# Side-chain replacements in a nanobody against a DUF1905 protein

The target is a bacterial DUF1905 domain-containing protein, possibly just one domain of it. The binder is a nanobody (VHH).

Target sequence: MGEMTFEFEAQLWLYPGDAAWHFITLPREIAEEIRFFCPRRGAGWGSVRVEACIGASRWRTSVFPDKQSASFVLPVKAEIRKREKLAAGQTCRLSIFFEA

Starting nanobody: QLQLVETGGGLVKPGGSLRLSCVVSGFTADTPQMAWVRQAPGKELEWVSDIILFNGITYYADSVKGRFTISTDNAKNTLYLQMSSLKPEDTAVYYCARVNISGEEPYDYWGQGTQVTVSS

Structure prediction before any mutation:
């Protein structure tokens, strides 16, 4: 079985709070694919390991369920934001990779 | 650097309650999910509960569901496990851990653990 790849554009947004989390929300159709193909472990465990790519940066991370969007959110850590010169409000082109 | 320190363990009778605390220092935006994991004498590590910090979504092992509550106090950078209706099988060392969101291991930072003993 192979690696699944999704490419999309989405806006980087700041979650208000002390941690200053920066997220990208996945399109719902991609979230449906992830939910359909990803194995579940234990009751209620929701995050899915992925590899993400923005510009020249490729890194391992996870996507987390988000009830408000009915999708997943992907954290974009400060190292990546600095390297790719990203700020909240900007639209990013991303690829995500995960194994089904 | 991320450091985790658990407190609140002790000896309690069956049916009793305890609240475990985990003080998190060096917290960053790279820490979106935290967990409680326990190890009973001679047993493998057992996941107990986790919480996604930014939205408060929680998950529980079937063995503790309805008896344990995970929570956080953002002002104090502290993770809690409120344990109620304790049973002898809850006897274990309880660890606070950071969920590893980027690597293969489930957890990449661990506290030293706190002993919980449920006994008559």
């Amino acid at each position: 079985m192979g690696e699944m790849t999704f490419e999309f554009e989405a806006q980087l947004w700041l979650y208000p709070g002390d941690a200053a989390w920066h997220f990208i929300t996945l399109p719902r159709e991609i979230a449906e694919e992830i939910r359909f193909f990803c194995p579940r472990r234990g009751a209620g465990w929701g995050s899915v390991r992925v590899e993400a790519c923005i510009g020249a940066s490729r890194w391992r991370t996870s996507v987390f369920p988000d009830k408000q969007s009915a999708s997943f959110v992907l954290p974009v850590k400060a190292e990546i934001r600095k390297r790719e010169k990203l700020a909240a409000g900007q639209t990013c082109r991303l690829s995500i990779f995960f194994e089904a | 650097q991320l450091q985790l320190v658990e407190t609140g363990g002790g000896l309690v009778k069956p049916g009793g309650s305890l609240r475990l605390s985990c003080v998190v220092s060096g917290f960053t935006a790279d820490t979106p999910q935290m967990a409680w994991v326990r190890q009973a004498p001679g047993k493998e590590l057992e996941w107990v509960s986790d919480i996604i910090l930014f939205n408060g979504i929680t998950y529980y092992a079937d063995s503790v569901k309805g008896r344990f509550t995970i929570s956080t106090d953002n002002a104090k950078n502290t993770l809690y496990l409120q344990m109620s209706s304790l049973k002898p099988e809850d006897t274990a060392v309880y660890y606070c851990a950071r969920v590893n969101i980027s690597g293969e291991e489930p957890y990449d930072y661990w506290g030293q653990g706190t002993q919980v003993t449920v006994s008559s």

The target's site combines strand residues, including F23, R49, S62, F64 and P65, with loop residues such as Y15, W21, R41 and S47. Numbering is sequential along each chain, without an antibody scheme.

Every structure and every gain, loss or tie described here is computed rather than measured. Each mutant is compared with its parent, the best design so far.

## A29F

If A29F were adopted, would it be worth keeping for binding?

Prediction: Not especially; modelled binding barely changes, and the parent stays. In CDR1, alanine only grazes target A19 and W21. Phenylalanine merely brushes A19, so its ring adds no substantial packing.

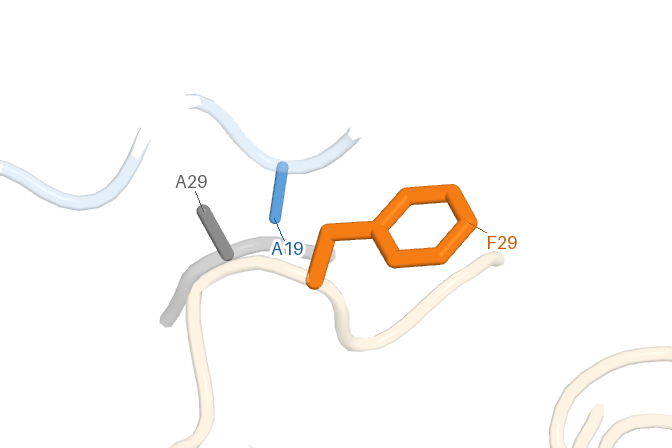
A29F near target A19, with the old binder laid onto the new pose, the old side chain gray, the new one orange and the target blue. Dashes in these pictures mark polar contacts in a single prediction; the text follows the consensus of the predictions, so the two can differ.

## P32K/Q33E

Is P32K/Q33E better, worse or the same as the parent for binding?

Prediction: Better, and it becomes the parent. In CDR1, lysine keeps proline's contact with target F64 and also reaches P75, plausibly using its long hydrocarbon stem. Glutamate retains glutamine's hydrogen bond to target S47 but gives up packing against F64. Neither replacement can be credited alone.

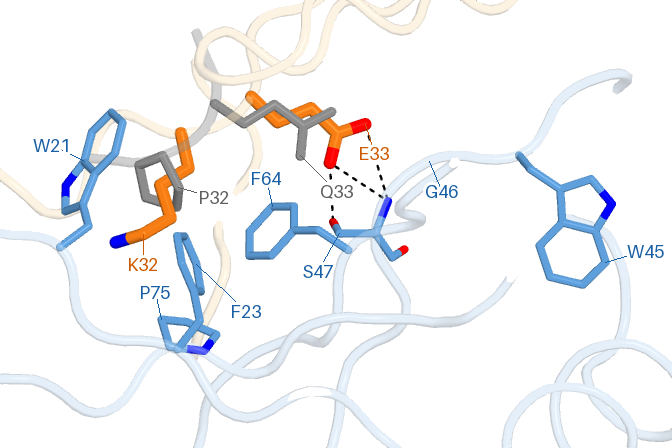
P32K/Q33E among target W21, F23, S47, F64 and P75.

## F54L

Does F54L improve or worsen binding?

Prediction: It worsens it greatly, so the parent stays. In CDR2, phenylalanine nestles among target Y15, W21, F23, F64 and V73, while its backbone hydrogen-bonds to Y15. The leucine mutant cannot be placed reliably, suggesting that this aromatic cluster favors a broad, flat ring.

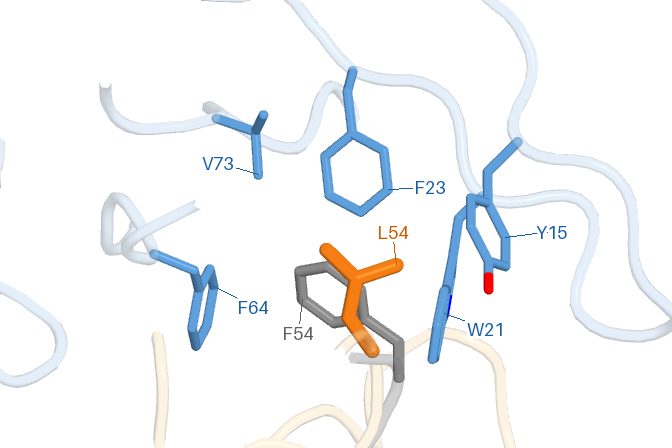
F54L with target Y15, W21, F23, F64 and V73.

## E33Y/S102Q

Is E33Y/S102Q deleterious to binding?

Prediction: Yes, severely, and both replacements are dropped. In the parent, E33 hydrogen-bonds to target S47, and S102 in CDR3 rests against target R60. Both side chains grow and an acid disappears, but without a dependable model of the complex, the cause remains open.

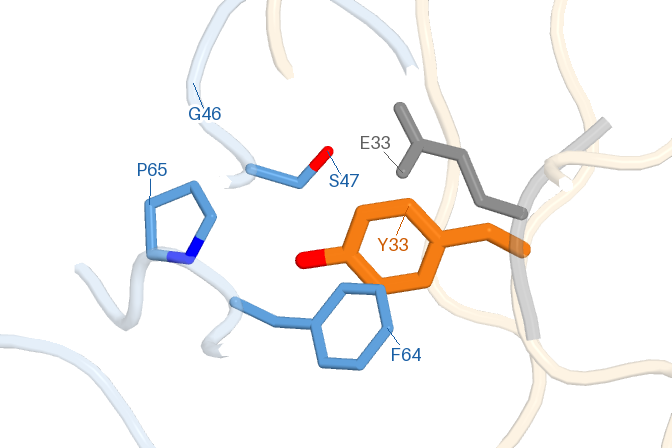
E33Y with target G46, S47, F64 and P65.

## A29W/G103Q

Would A29W/G103Q be worth keeping?

Prediction: No, computed binding declines. Where alanine skims target W21, tryptophan forms a backbone hydrogen bond to it. In CDR3, glutamine preserves glycine's backbone bond to target R49. These contacts do not explain the decline.

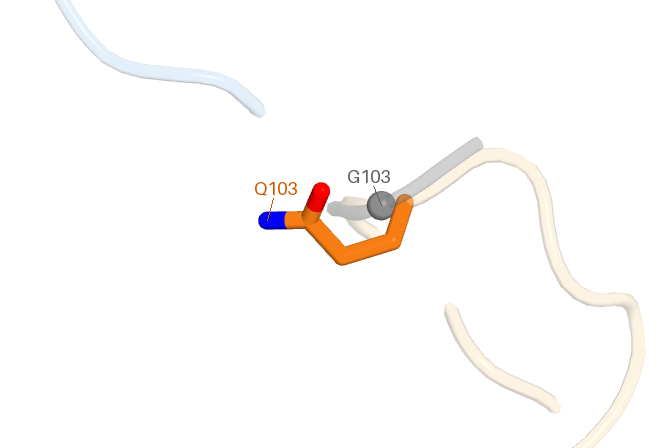
G103Q, with no target residue close enough to draw.

## E33R

Does the E33R mutant bind better, worse or the same as the parent?

Prediction: Far worse, so glutamate stays. An acid that hydrogen-bonds to target S47 becomes a longer, positive side chain, and no trustworthy binding arrangement emerges. Repulsion from the site's arginines is possible, as is poor fit.

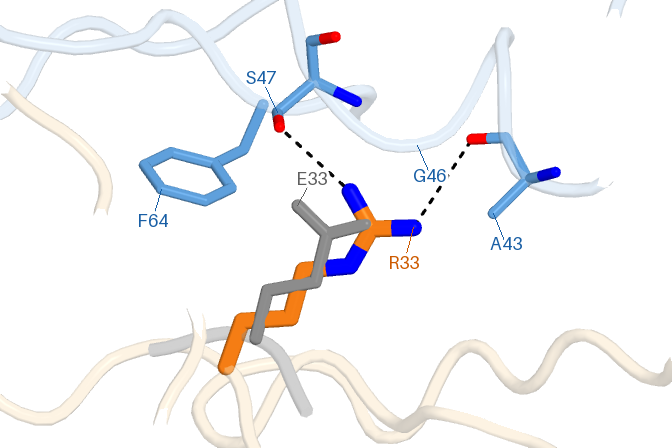
E33R with target A43, G46, S47 and F64.

## A29L/Y59F

Does A29L/Y59F improve or worsen binding?

Prediction: Neither; it looks neutral, and the parent stays. Leucine gains a backbone hydrogen bond to target W21. In CDR2, tyrosine lies along target G44, W45 and G46 and bonds to the W45 backbone. Phenylalanine, lacking the hydroxyl, loses that bond and contacts target G46 and P65. The effects may cancel, or each may be small.

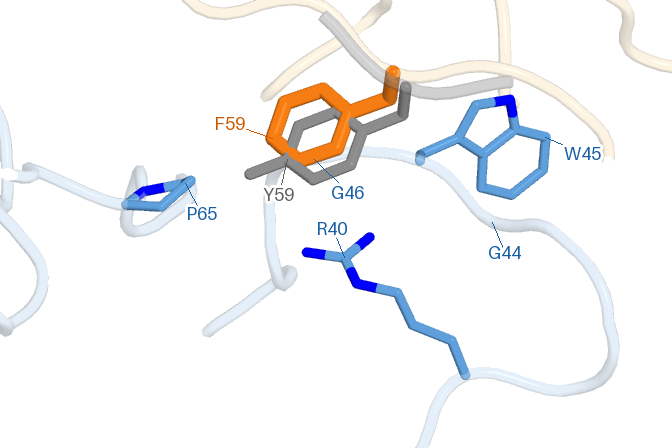
Y59F with target R40, G44, W45, G46 and P65.

## I101H

Is I101H deleterious to binding?

Prediction: No; it is advantageous and is carried forward. In CDR3, isoleucine packs against target S62 and F64 and bonds to S62 through its backbone. Histidine keeps the packing and bonds through its side chain instead, so a polar ring seems to suit this mixed surface.

Elsewhere, binder A29 gains a backbone bond to target W21. The improvement comes despite binder S102 losing its packing against target R60, and binder G103 and E105 losing backbone bonds to target R49.

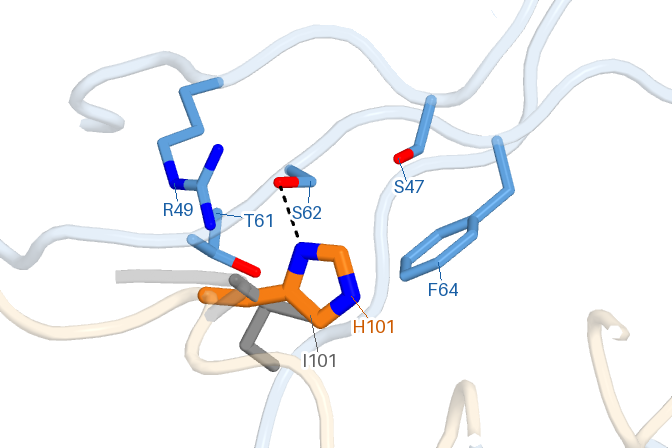
I101H with target S47, R49, T61, S62 and F64.

## E33H

If E33H were adopted, would it be worth keeping?

Prediction: No, expected binding falls sharply. Histidine loses glutamate's hydrogen bond and only brushes target S47 and F64. Target R41 also loses its packing with binder W47 and its salt bridge with binder D50, although binder L53 gains contact with target W21. Glutamate may help organize the interface around that arginine.

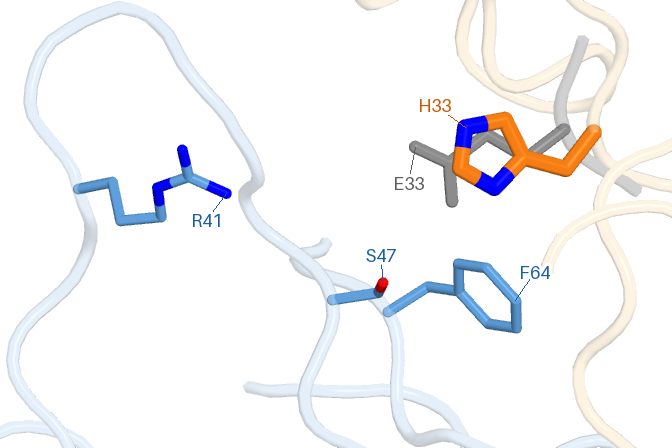
E33H with target R41, S47 and F64.

## N55M

Is N55M better, worse or the same as the parent for binding?

Prediction: Much worse, so asparagine stays. Its amide, in CDR2, hydrogen-bonds to the backbone of target P65, whereas methionine lies against target D66 and V73. Binder F54 loses packing with target Y15 and V73, and binder A29 loses its bond to target W21. The small polar residue probably helps seat its aromatic neighbor.

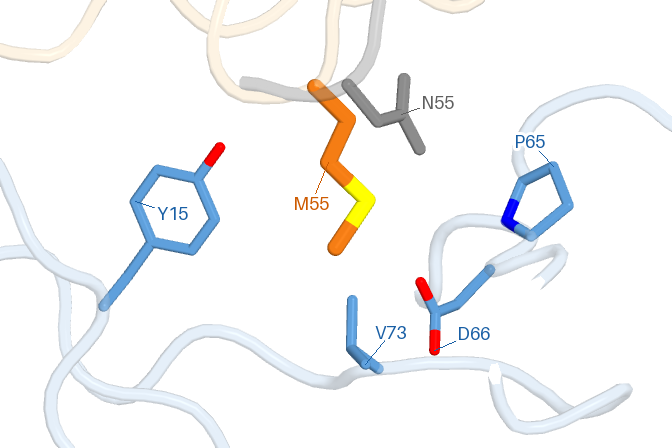
N55M with target Y15, P65, D66 and V73.

## K32M/F54L

Does K32M/F54L strengthen or weaken binding?

Prediction: It weakens it, and neither replacement is kept. Methionine retains lysine's contacts with target W21 and F64 but trades P75 for F23. Leucine reaches target Y15 and F23, losing phenylalanine's packing with W21, F64 and V73 and its backbone bond. F54L is the likelier cause, given its earlier result, though K32M is untested alone.

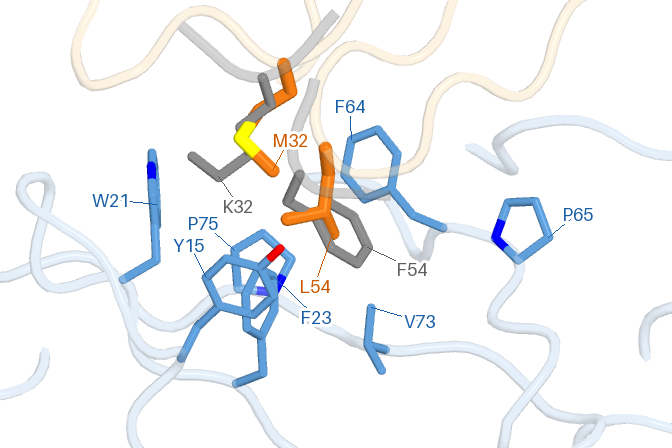
K32M/F54L among target Y15, W21, F23, F64, V73 and P75.

## I52D/S102K

Is I52D/S102K harmful to binding?

Prediction: Yes, very harmful; the parent stays. In CDR2, I52 covers target F64 and P65, while binder S102 lightly meets target R60. The mutant has no reliable placement. Burying an acid against nonpolar rings could be costly, as could bringing lysine near arginine.

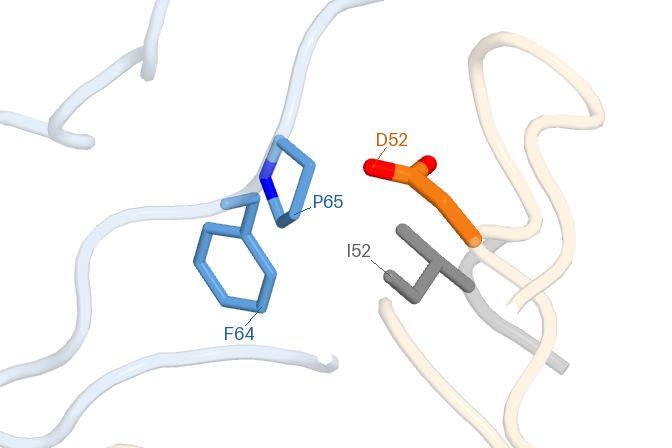
I52D with target F64 and P65.

## H101N

Would H101N be worth adopting?

Prediction: No, modelled binding declines. Asparagine still packs against target S62 and F64 but bonds to S62 through its backbone, as isoleucine does. Binder S102 and G103 regain their respective contacts with target R60 and R49. Histidine's ring and side-chain bond appear to be worth more.

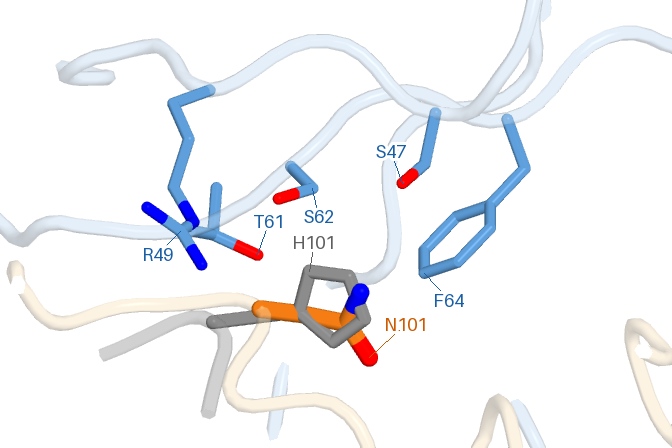
H101N with target S47, R49, T61, S62 and F64.

## F54A

Does F54A leave binding better, worse or the same?

Prediction: Far worse, so phenylalanine stays. A methyl group replaces the ring that spans target Y15, W21, F23, F64 and V73, and no convincing complex results. As with leucine, the cluster is probably left underfilled.

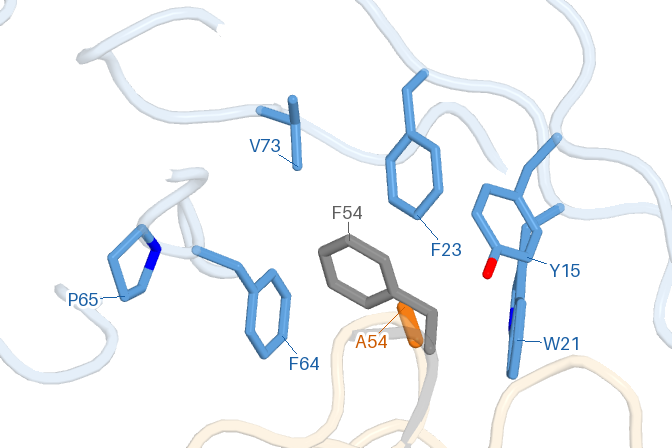
F54A laid onto the parent's pose, with target Y15, W21, F23, F64, P65 and V73.

## H101A/G103D

Does H101A/G103D improve or worsen binding?

Prediction: It worsens it greatly, and the pair is dropped. Alanine loses histidine's packing against target S62 and F64, making only a backbone bond to S62. Where glycine grazes target R60, aspartate forms a salt bridge, plus a backbone bond to target R49. The lost packing may outweigh these gains, although replacing a flexible glycine could also cost.

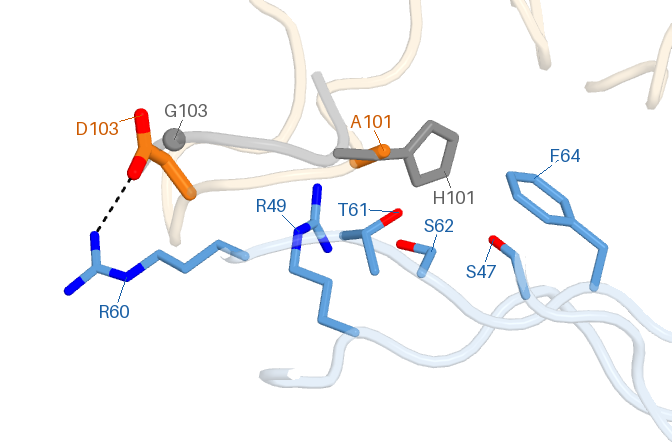
H101A/G103D among target R49, R60, S62 and F64.

## K32L

Is K32L deleterious to binding?

Prediction: No; it is highly advantageous, and this mutant becomes the parent. Leucine touches the same target residues as lysine: W21, F64 and P75. Binder A29 and L53 now also pack against target W21. A branched, uncharged side chain probably suits this nonpolar patch better and lets nearby residues settle closer.

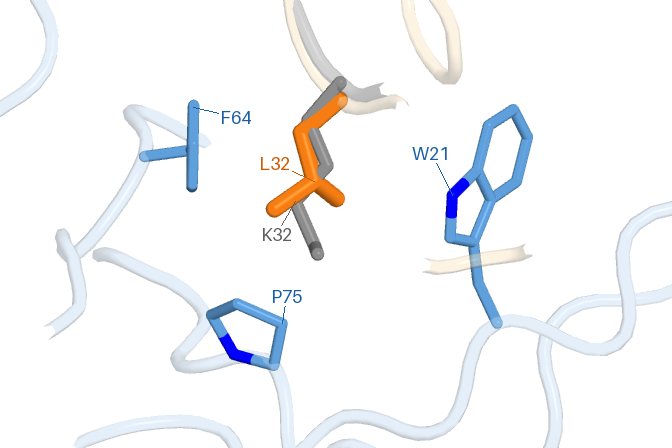
K32L with target W21, F64 and P75.

## A29M

If A29M were adopted, would it be worth keeping?

Prediction: No, computed binding drops steeply. Alanine both packs against target W21 and bonds to it through the backbone, whereas methionine contacts target A19 instead. Binder F27 loses its packing with target A19 and W21, as does binder I57 with target P65. Since phenylalanine is tolerated here in the starting design, bulk may become more costly once CDR1 fits snugly.

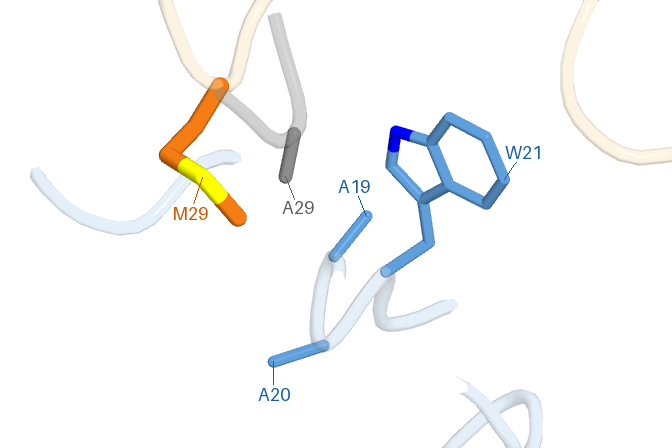
A29M with target A19, A20 and W21.

## P32L/Q33E/I101H

The best design overall carries P32L/Q33E/I101H and is predicted to bind far better than the start, with a confidently modelled interface.

Final nanobody: QLQLVETGGGLVKPGGSLRLSCVVSGFTADTLEMAWVRQAPGKELEWVSDIILFNGITYYADSVKGRFTISTDNAKNTLYLQMSSLKPEDTAVYYCARVNHSGEEPYDYWGQGTQVTVSS

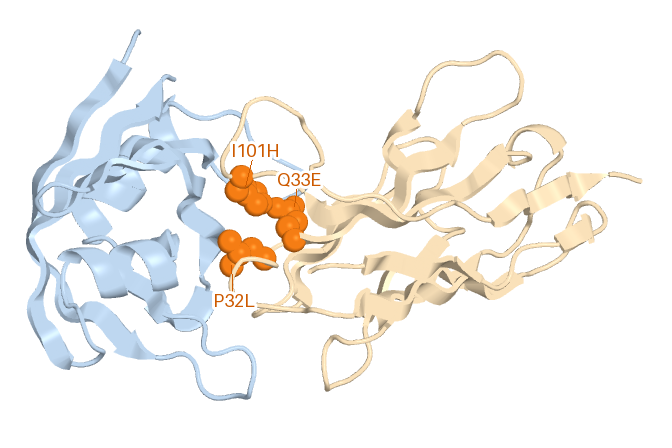
The whole final complex, with the target pale blue, the binder pale orange and the side chains of P32L/Q33E/I101H as orange spheres.

## What this target wants from a binder

The predictions favor nonpolar coverage of the surface around target W21 and F64, supplied by an aromatic ring at binder position 54, leucine at 32 and isoleucine at 52.

Around that core, they favor specific polar partners. In the final model, binder E33 hydrogen-bonds to target S47 and joins binder D50 in salt bridges with target R41. Binder N55 bonds to the target's P65 backbone. Binder H101 packs against target F64 while bonding to S62 and, backbone to backbone, to T61.

The predictions argue against shrinking binder F54, replacing E33 with a basic or aromatic residue, or trading N55 for methionine. They also favor keeping binder A29 small once it rests against target W21, and caution against giving up packing at binder position 101 for extra polar contacts with target R49 and R60.